# Mutating a minibinder against a peptidylprolyl isomerase

The target was a peptidylprolyl isomerase from the mojavensis species complex.

Target sequence: MSAVELSPTPSSARNPVYFLDMEMSGKAIGRILIEVCANVAPRMAENFHSLIMHHRGFGYKGCSVFQIWNNESITTGDFELQNGRGGYSALEERFFMPDKTGLPAKRGAVGMRRGLQRYDNHGFVGSQFRMVINDVRTFTAIFGFIIDGIEVLDKIGSTGDAHGNPTVSISIKDCGVCGVGTFEKD

Starting minibinder: MDELEKIQARDVKSMKLLYMKDENGKERVAAIFKFKDGTRVKIEVPADEAGPLEKLFDYLVKN

Predicted complex (target, then binder):
Amino acid sequence: MSAVELSPTPSSARNPVYFLDMEMSGKAIGRILIEVCANVAPRMAENFHSLIMHHRGFGYKGCSVFQIWNNESITTGDFELQNGRGGYSALEERFFMPDKTGLPAKRGAVGMRRGLQRYDNHGFVGSQFRMVINDVRTFTAIFGFIIDGIEVLDKIGSTGDAHGNPTVSISIKDCGVCGVGTFEKD
Amino acid sequence: MDELEKIQARDVKSMKLLYMKDENGKERVAAIFKFKDGTRVKIEVPADEAGPLEKLFDYLVKN
């Protein structure tokens, strides 16, 4: 039994936790655990849950990481086209205006990618999401944080070329929700 | 065992128990502790070794 110190996160004991099992060039490279801030991001949380659990018959399992900005962020979740031009929400709306959470785009933040269908740069979101490697103050629609496995994200982030393209194949091999027991002292 | 004693000597603010499977389908349990100073520690074990973690969790919930 060994203990590992983790990076600090904004968290609530009642927030759900999800896993992503990442694969690089056909080989497992580890698991990322994401705590979703359902308390402040109810619509993004509902959408993410449905997509990661494949509740509508589509979602994140098997999605490729299609954009990697070295030392900044990675983007995935285009279950439709796997290239950043597709995907849509699991909600009634195909695209929706994300919750205004005020959560910071710090290292380990998880946020929805705003759609390119809107000219205002504050566009709607669908299914594509980003995981932040280093703080990016311009990223918005943050709804969760990596609570374990940040080193897996670092490994992925090192494989992007100068144009943001992966240089190796990276995908979500498996994903879902964790069973959770929670204690918090007030 | 030594690790769990070190954790109990600190002021635990919160504890999450996470139930999951490894890449081979074997059941695992992770405990994520948050302390008053904001630091966080993980202990992860095979499910059949999770008894002490579950006992600590039950103790914290009741007290």
């Amino acid at each position: 039994m060994s203990a590992v110190e983790l990076s600090p996160t904004p968290s609530s004991a009642r927030n759900p936790v999800y896993f992503l099992d990442m694969e690089m060039s056909g080989k497992a490279i580890g698991r990322i655990l994401i705590e979703v801030c359902a308390n402040v991001a109810p619509r993004m949380a509902e959408n993410f849950h449905s997509l990661i659990m494949h509740h509508r018959g589509f979602g994140y399992k098997g999605c490729s990481v299609f954009q990697i900005w070295n030392n900044e962020s990675i983007t995935t979740g285009d279950f439709e086209l796997q290239n950043g031009r597709g995907g849509y929400s699991a909600l009634e709306e195909r695209f929706f205006m994300p919750d205004k959470t005020g959560l910071p785009a710090k290292r380990g933040a998880v946020g929805m990618r705003r759609g390119l269908q809107r000219y205002d740069n504050h566009g709607f979101v669908g299914s594509q999401f980003r995981m932040v490697i280093n703080d990016v103050r311009t990223f918005t629609a943050i709804f969760g944080f990596i609570i374990d496995g940040i080193e897996v994200l670092d490994k992925i982030g090192s494989t992007g070329d100068a144009h943001g393209n992966p240089t190796v194949s990276i995908s979500i091999k498996d994903c879902g929700v964790c069973g959770v027991g929670t204690f918090e002292k007030d | 065992m030594d690790e769990l004693e070190k954790i109990q000597a600190r002021d635990v603010k919160s504890m999450k128990l996470l139930y999951m499977k490894d890449e081979n389908g074997k059941e695992r349990v992770a405990a994520i502790f948050k302390f008053k100073d904001g630091t966080r520690v993980k202990i992860e074990v095979p499910a059949d070794e999770a008894g002490p973690l579950e006992k600590l969790f039950d103790y914290l919930v009741k007290n």

All structures and binding outcomes here were computed, and none was measured experimentally.

## The binder's sheet and helices

The first variant combined p.Ile32Ala, in the binder's second strand, with p.Leu60Tyr, in its second helix. Ile32 had rested against the target's Leu6 and Ile147, and Leu60 against its Phe183. The predicted effect was strongly negative, and no reliable binding mode emerged. Alanine may have left a hollow, or tyrosine may have crowded Phe183, but the two effects could not be separated.

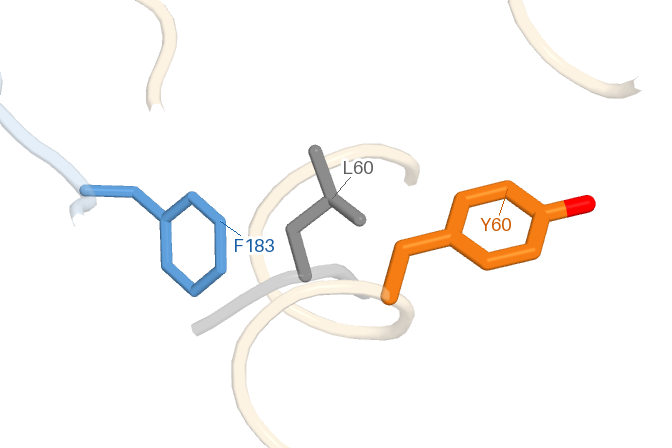
The p.Leu60Tyr mutation beside target Phe183, with the variant overlaid on the earlier pose (old side chain gray, new orange, target blue). Dashes in these pictures mark polar contacts in a single prediction; the description keeps to bonds found in a majority of the models.

In the third strand, p.Arg40Tyr replaced an arginine that paired backbones with the target's Leu6, lay against Leu6 and Ile147, and hydrogen-bonded to the backbones of Ser7 and Ile147. This variant came out behind in the prediction. Its placement was uncertain, but a rigid tyrosine probably could not reproduce arginine's reach and multiple hydrogen bonds.

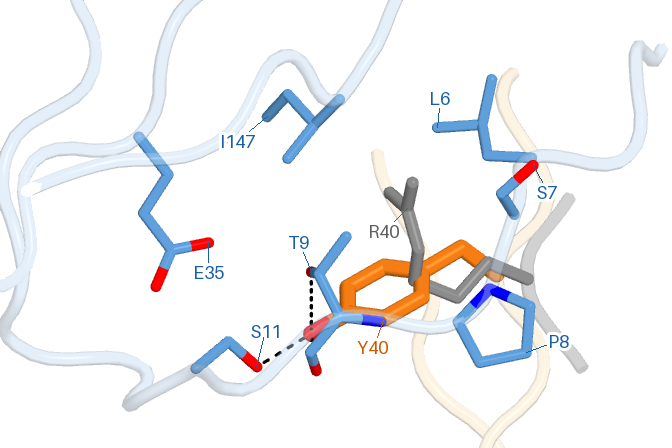
The p.Arg40Tyr mutation near target Leu6, Ser7 and Ile147.

Next came p.Glu3Pro in the first helix, where the glutamate had leaned on the target's Ser2. It was predicted to be tolerated, with no real gain, so the starting sequence remained the working design. Proline only grazed the target's first three residues, suggesting that this contact mattered little.

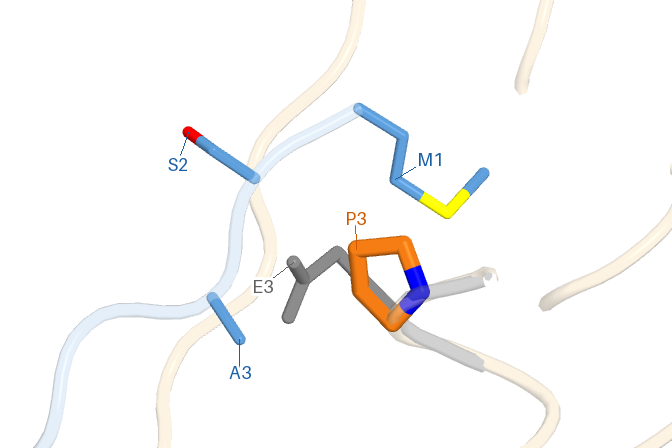
The p.Glu3Pro mutation beside target Met1, Ser2 and Ala3.

## The pairing strand and its neighbour

The binder's first strand paired with the target's strand around Gly179 to Phe183. Within it, p.Lys16Asn shortened a side chain that had touched target Ala13 and Val17 and hydrogen-bonded to the backbones of Ser12 and Ala13. By the model, the variant was less likely to bind. It could not be placed with confidence; asparagine may have lacked the length or charge needed here.

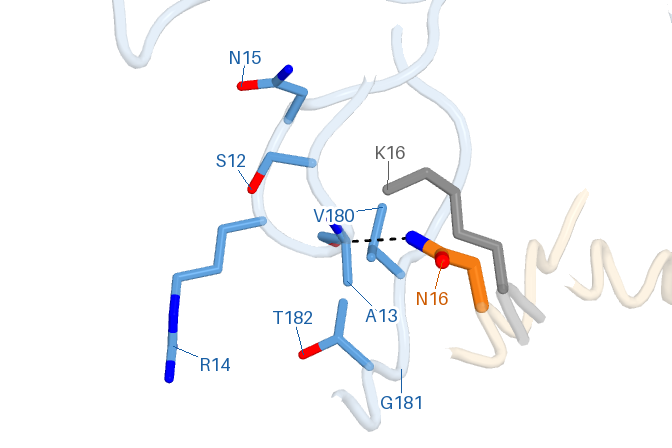
The p.Lys16Asn mutation near target Ser12, Ala13 and Val17.

Two positions earlier, p.Ser14Lys changed a serine that sat against the target's Glu184. The predicted effect was positive, and this became the working design. Lysine kept the contact, while binder Lys16 lost its hydrogen bond to target Ala13. A positive charge near the glutamate plausibly helped, although no salt bridge appeared.

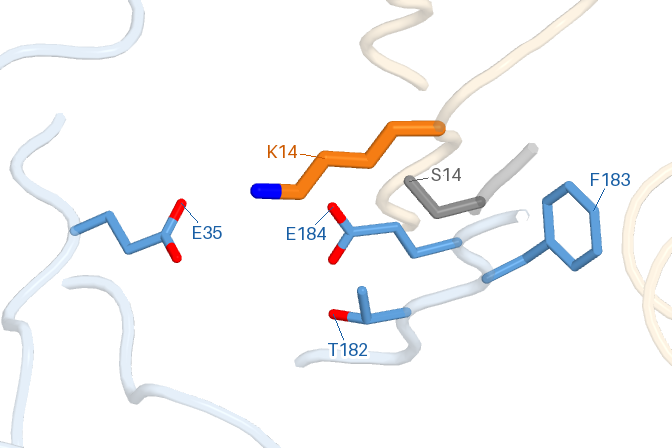
The p.Ser14Lys mutation beside target Glu184.

The mutation p.Ile32Trp enlarged a second-strand residue that now touched the target's Ile147. It was predicted to be severely damaging, leaving no dependable model of the complex. The bulky ring probably did not fit between the binder's sheet and the target.

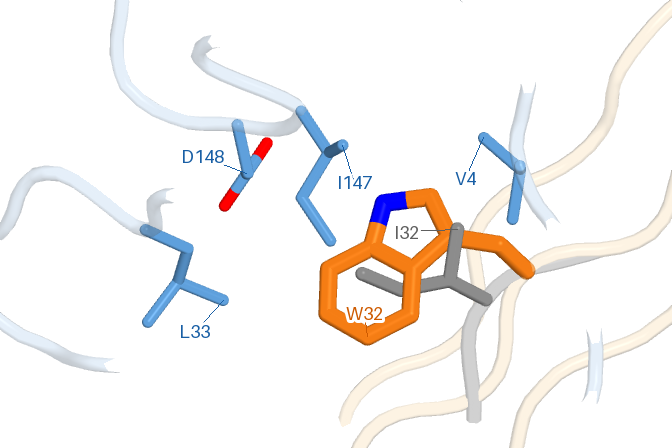
The p.Ile32Trp mutation near target Ile147 and Asp148.

Back on the pairing strand, p.Met20Ala trimmed a methionine that lay across the target's Arg31, Leu33 and Cys178. The variant fell far behind in the prediction and had no well-defined position on the target. A lone methyl group presumably could not cover the patch that the long, flexible methionine had filled.

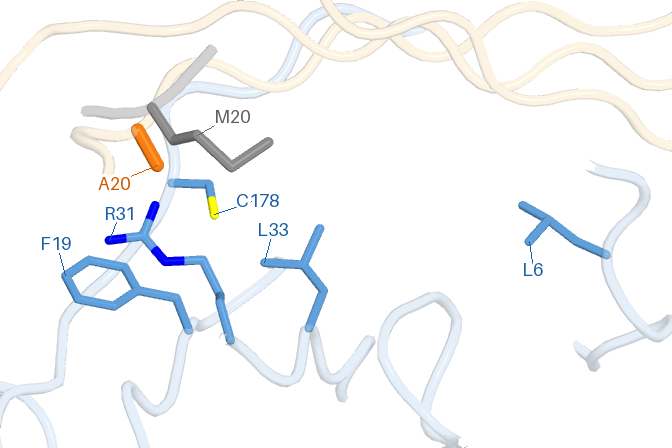
The p.Met20Ala mutation near target Arg31, Leu33 and Cys178.

With p.Leu18Ser, a small polar residue replaced a pairing-strand leucine nestled against the target's Val17 and Val180. The model rated this variant much less likely to bind and did not settle on a pose. The likely cause was the loss of nonpolar cover over the two valines.

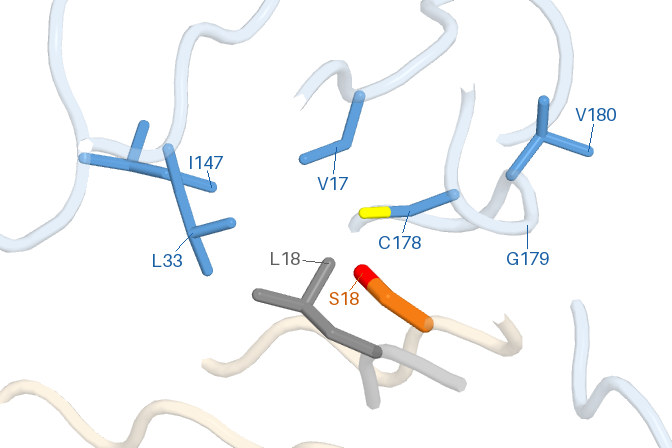
The p.Leu18Ser mutation near target Val17 and Val180.

The same strand then received p.Lys16Arg and p.Tyr19Phe together. In the working design, Lys16 formed a salt bridge with target Glu35 and a hydrogen bond with Thr182, while Tyr19 paired backbones with target Gly179 and lay against it. The predicted effect was neutral, and neither mutation was kept. Arginine preserved both polar links and added one to the target's Asn15 backbone, and phenylalanine retained the tyrosine's contacts. Position 16 thus seemed to accept either long cation, and the hydroxyl at 19 looked dispensable.

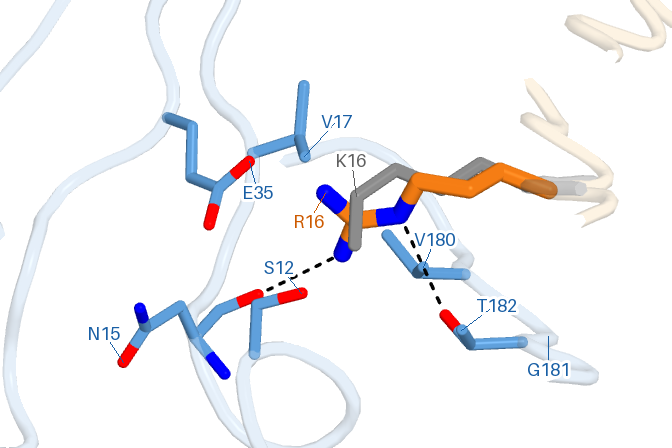
The p.Lys16Arg mutation among target Asn15, Glu35 and Thr182.

## The ends of the pairing strand and nearby sites

At the strand's far end, p.Lys21Pro replaced a lysine whose backbone hydrogen-bonded to the target's Arg31. This was predicted to be highly advantageous and gave the new working design. Proline kept that bond and settled against target Phe19; the binder shifted, and its Arg40 stopped packing against target Ile147. The ring may have both added nonpolar contact and stiffened the strand's end.

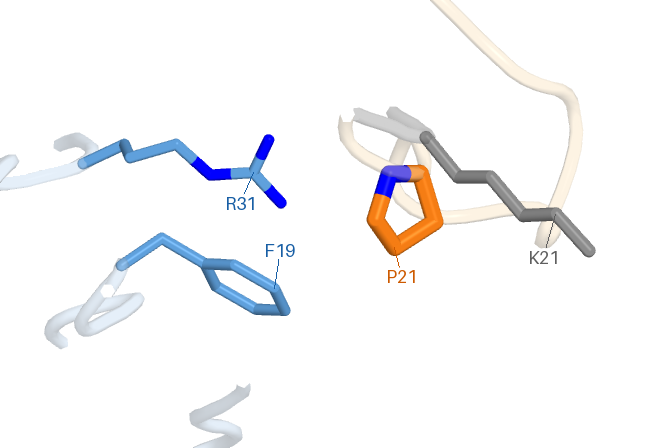
The p.Lys21Pro mutation beside target Phe19 and Arg31.

At the opposite end, p.Lys13His altered a residue that paired backbones with the target's Lys185. The variant came out level in the prediction and was not adopted. Histidine made the same pairing, which probably depended little on the side chain.

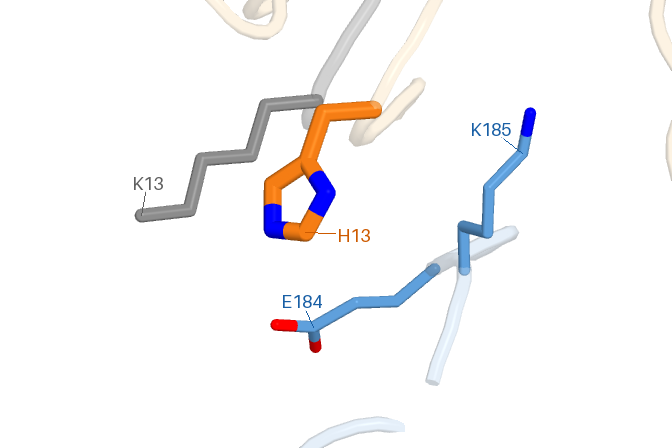
The p.Lys13His mutation beside target Glu184 and Lys185.

The following variant joined p.Val12Ala, in the loop before the strand, to p.Phe57Leu in the second helix. Val12 had only brushed target Phe183 and Lys185, whereas Phe57 covered target Gly181, Thr182 and Phe183. The pair was predicted to be damaging. Both smaller residues kept their partners, but the pose moved. Binder Lys16 traded target Glu35 and Thr182 for the Ser12 backbone, and binder Ile32 and Arg40 gained contacts with target Leu6. Reduced bulk may have let the binder slip, though neither mutation could be singled out.

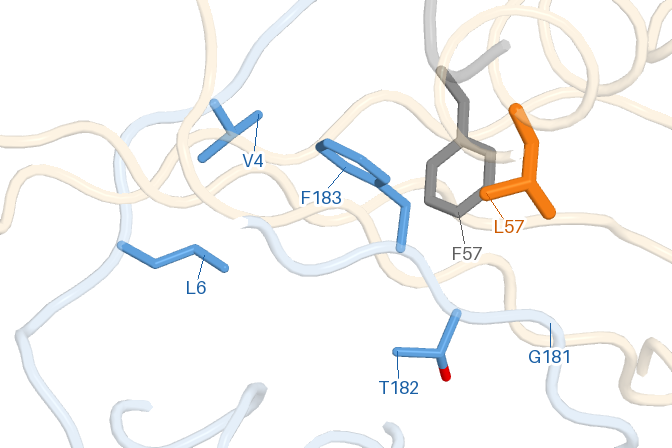
The p.Phe57Leu mutation over target Gly181, Thr182 and Phe183.

The reversion p.Lys14Ser, at the contact with target Glu184, was combined with p.Thr39Glu, at a third-strand position with no lasting target contact. In the prediction, this variant came out far behind. Serine still touched Glu184, and Glu39 found no steady partner. Several binder residues gained contacts around target Phe183 and Lys185, but Asp11 lost its salt bridge to target Lys185, Met20 left target Leu33, and Phe57 left target Gly181. The result agreed with the earlier preference for lysine at 14, although Glu39 may have contributed.

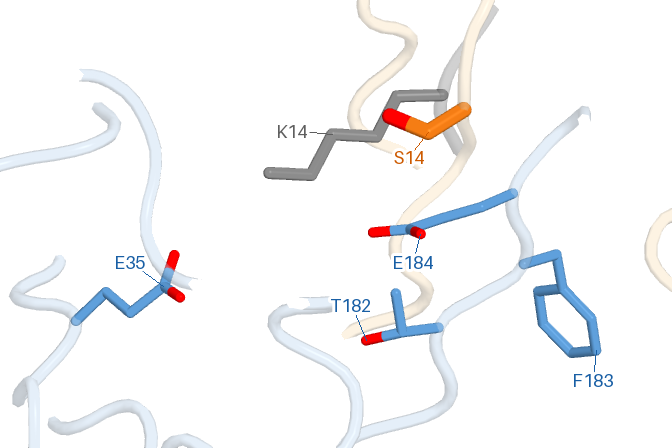
The p.Lys14Ser mutation beside target Glu184.

## Loop charges and nonpolar contacts

Two binder loops reversed charge through p.Arg10Glu and p.Lys36Asp. Arg10 had no consistent target contact, and Lys36 sat close to the target's similarly charged Lys185. By the model, the variant was more likely to bind, and it became the working design. Asp36 formed a salt bridge with Lys185, and the Glu10 backbone hydrogen-bonded to the same residue. Binder Asp11 gave up its own bridge there, and Val61 left target Phe183. Turning repulsion into attraction was a plausible explanation, but neither mutation was tested alone.

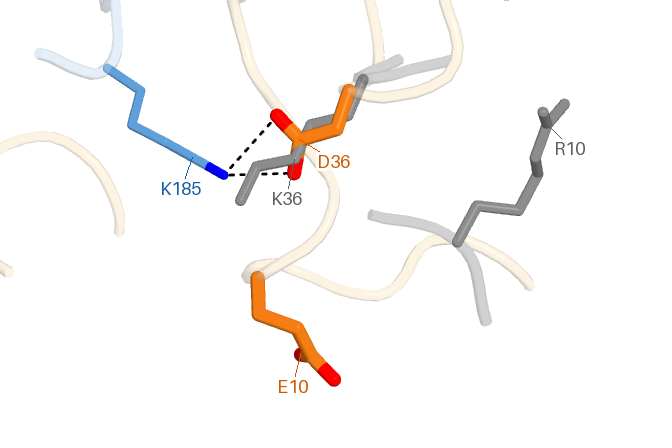
The p.Lys36Asp and p.Arg10Glu mutations around target Lys185.

In the second strand, p.Ile32Leu exchanged the isoleucine, by now resting on target Asp148, for its isomer. The predicted effect was negative. Leucine touched both Ile147 and Asp148 of the target, and binder Val61 regained target Phe183. However, binder Arg40 lost its hydrogen bond to the Ile147 backbone and its salt bridge to Asp148. As with the other replacements here, isoleucine's compact, strand-favoring shape may have been hard to match.

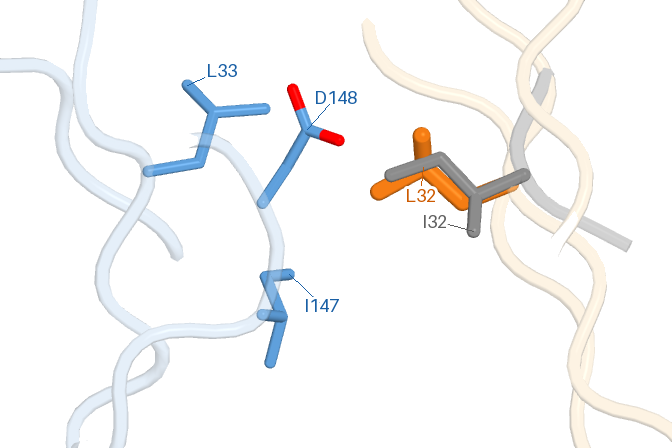
The p.Ile32Leu mutation near target Ile147 and Asp148.

The mutation p.Leu18Pro put proline in the middle of the pairing strand, where leucine covered target Val17 and Val180. The variant was far less likely to bind, by the model, and yielded no trustworthy pose. Like serine, proline probably left the valines poorly covered, and it may also have distorted the strand.

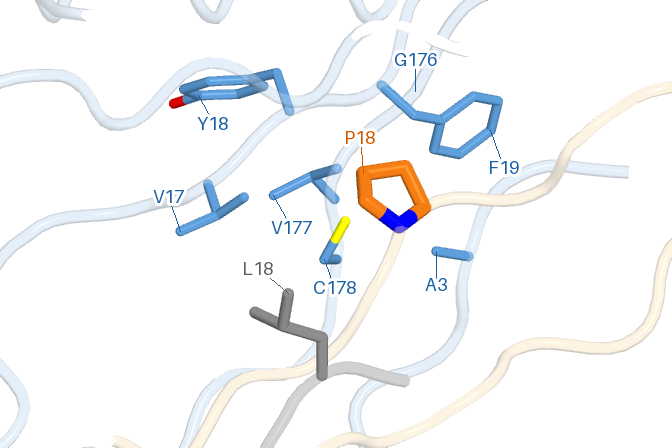
The p.Leu18Pro mutation near target Val17, Phe19 and Cys178, with the variant overlaid on the earlier pose.

## What the target wants from a binder

The best design carried p.Arg10Glu, p.Ser14Lys, p.Lys21Pro and p.Lys36Asp. It came out far ahead of the start in the prediction, with a confidently modelled interface.

Final sequence: MDELEKIQAEDVKKMKLLYMPDENGKERVAAIFKFDDGTRVKIEVPADEAGPLEKLFDYLVKN

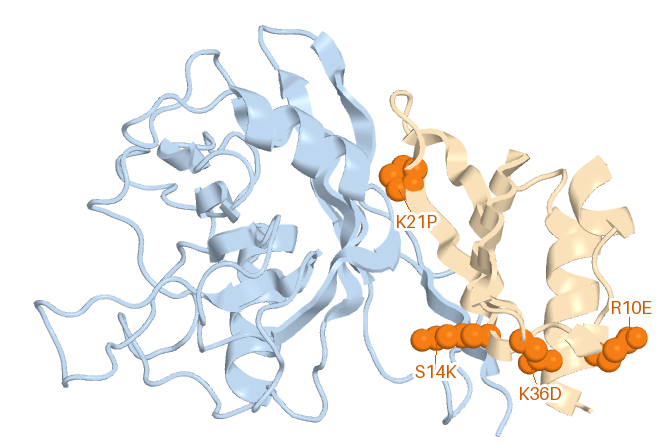
The final complex, with the target pale blue, the binder pale orange and the mutated side chains as orange spheres.

The predictions favored a binder strand whose residues 13, 15, 17 and 19 paired backbones with target Lys185, Phe183, Gly181 and Gly179. It needed substantial nonpolar side chains: Leu18 over target Val17 and Val180, and Met20 over target Phe19, Arg31, Leu33 and Cys178. Proline suited the strand's end at 21, against target Phe19. Binder Met15, Phe57 and Leu60 gathered around target Phe183, though none was varied alone.

Around this core, the predictions favored complementary charges: lysine at 14 beside target Glu184, a long cation at 16 for target Glu35, and acidic loops near target Lys185. Binder Arg40 and Lys42 bridged to target Asp148, with isoleucine preferred beside them at 32.

The predictions argued against shrinking positions 16, 18 or 20, putting proline mid-strand at 18, replacing Arg40 with tyrosine, and changing the size or branching of Ile32.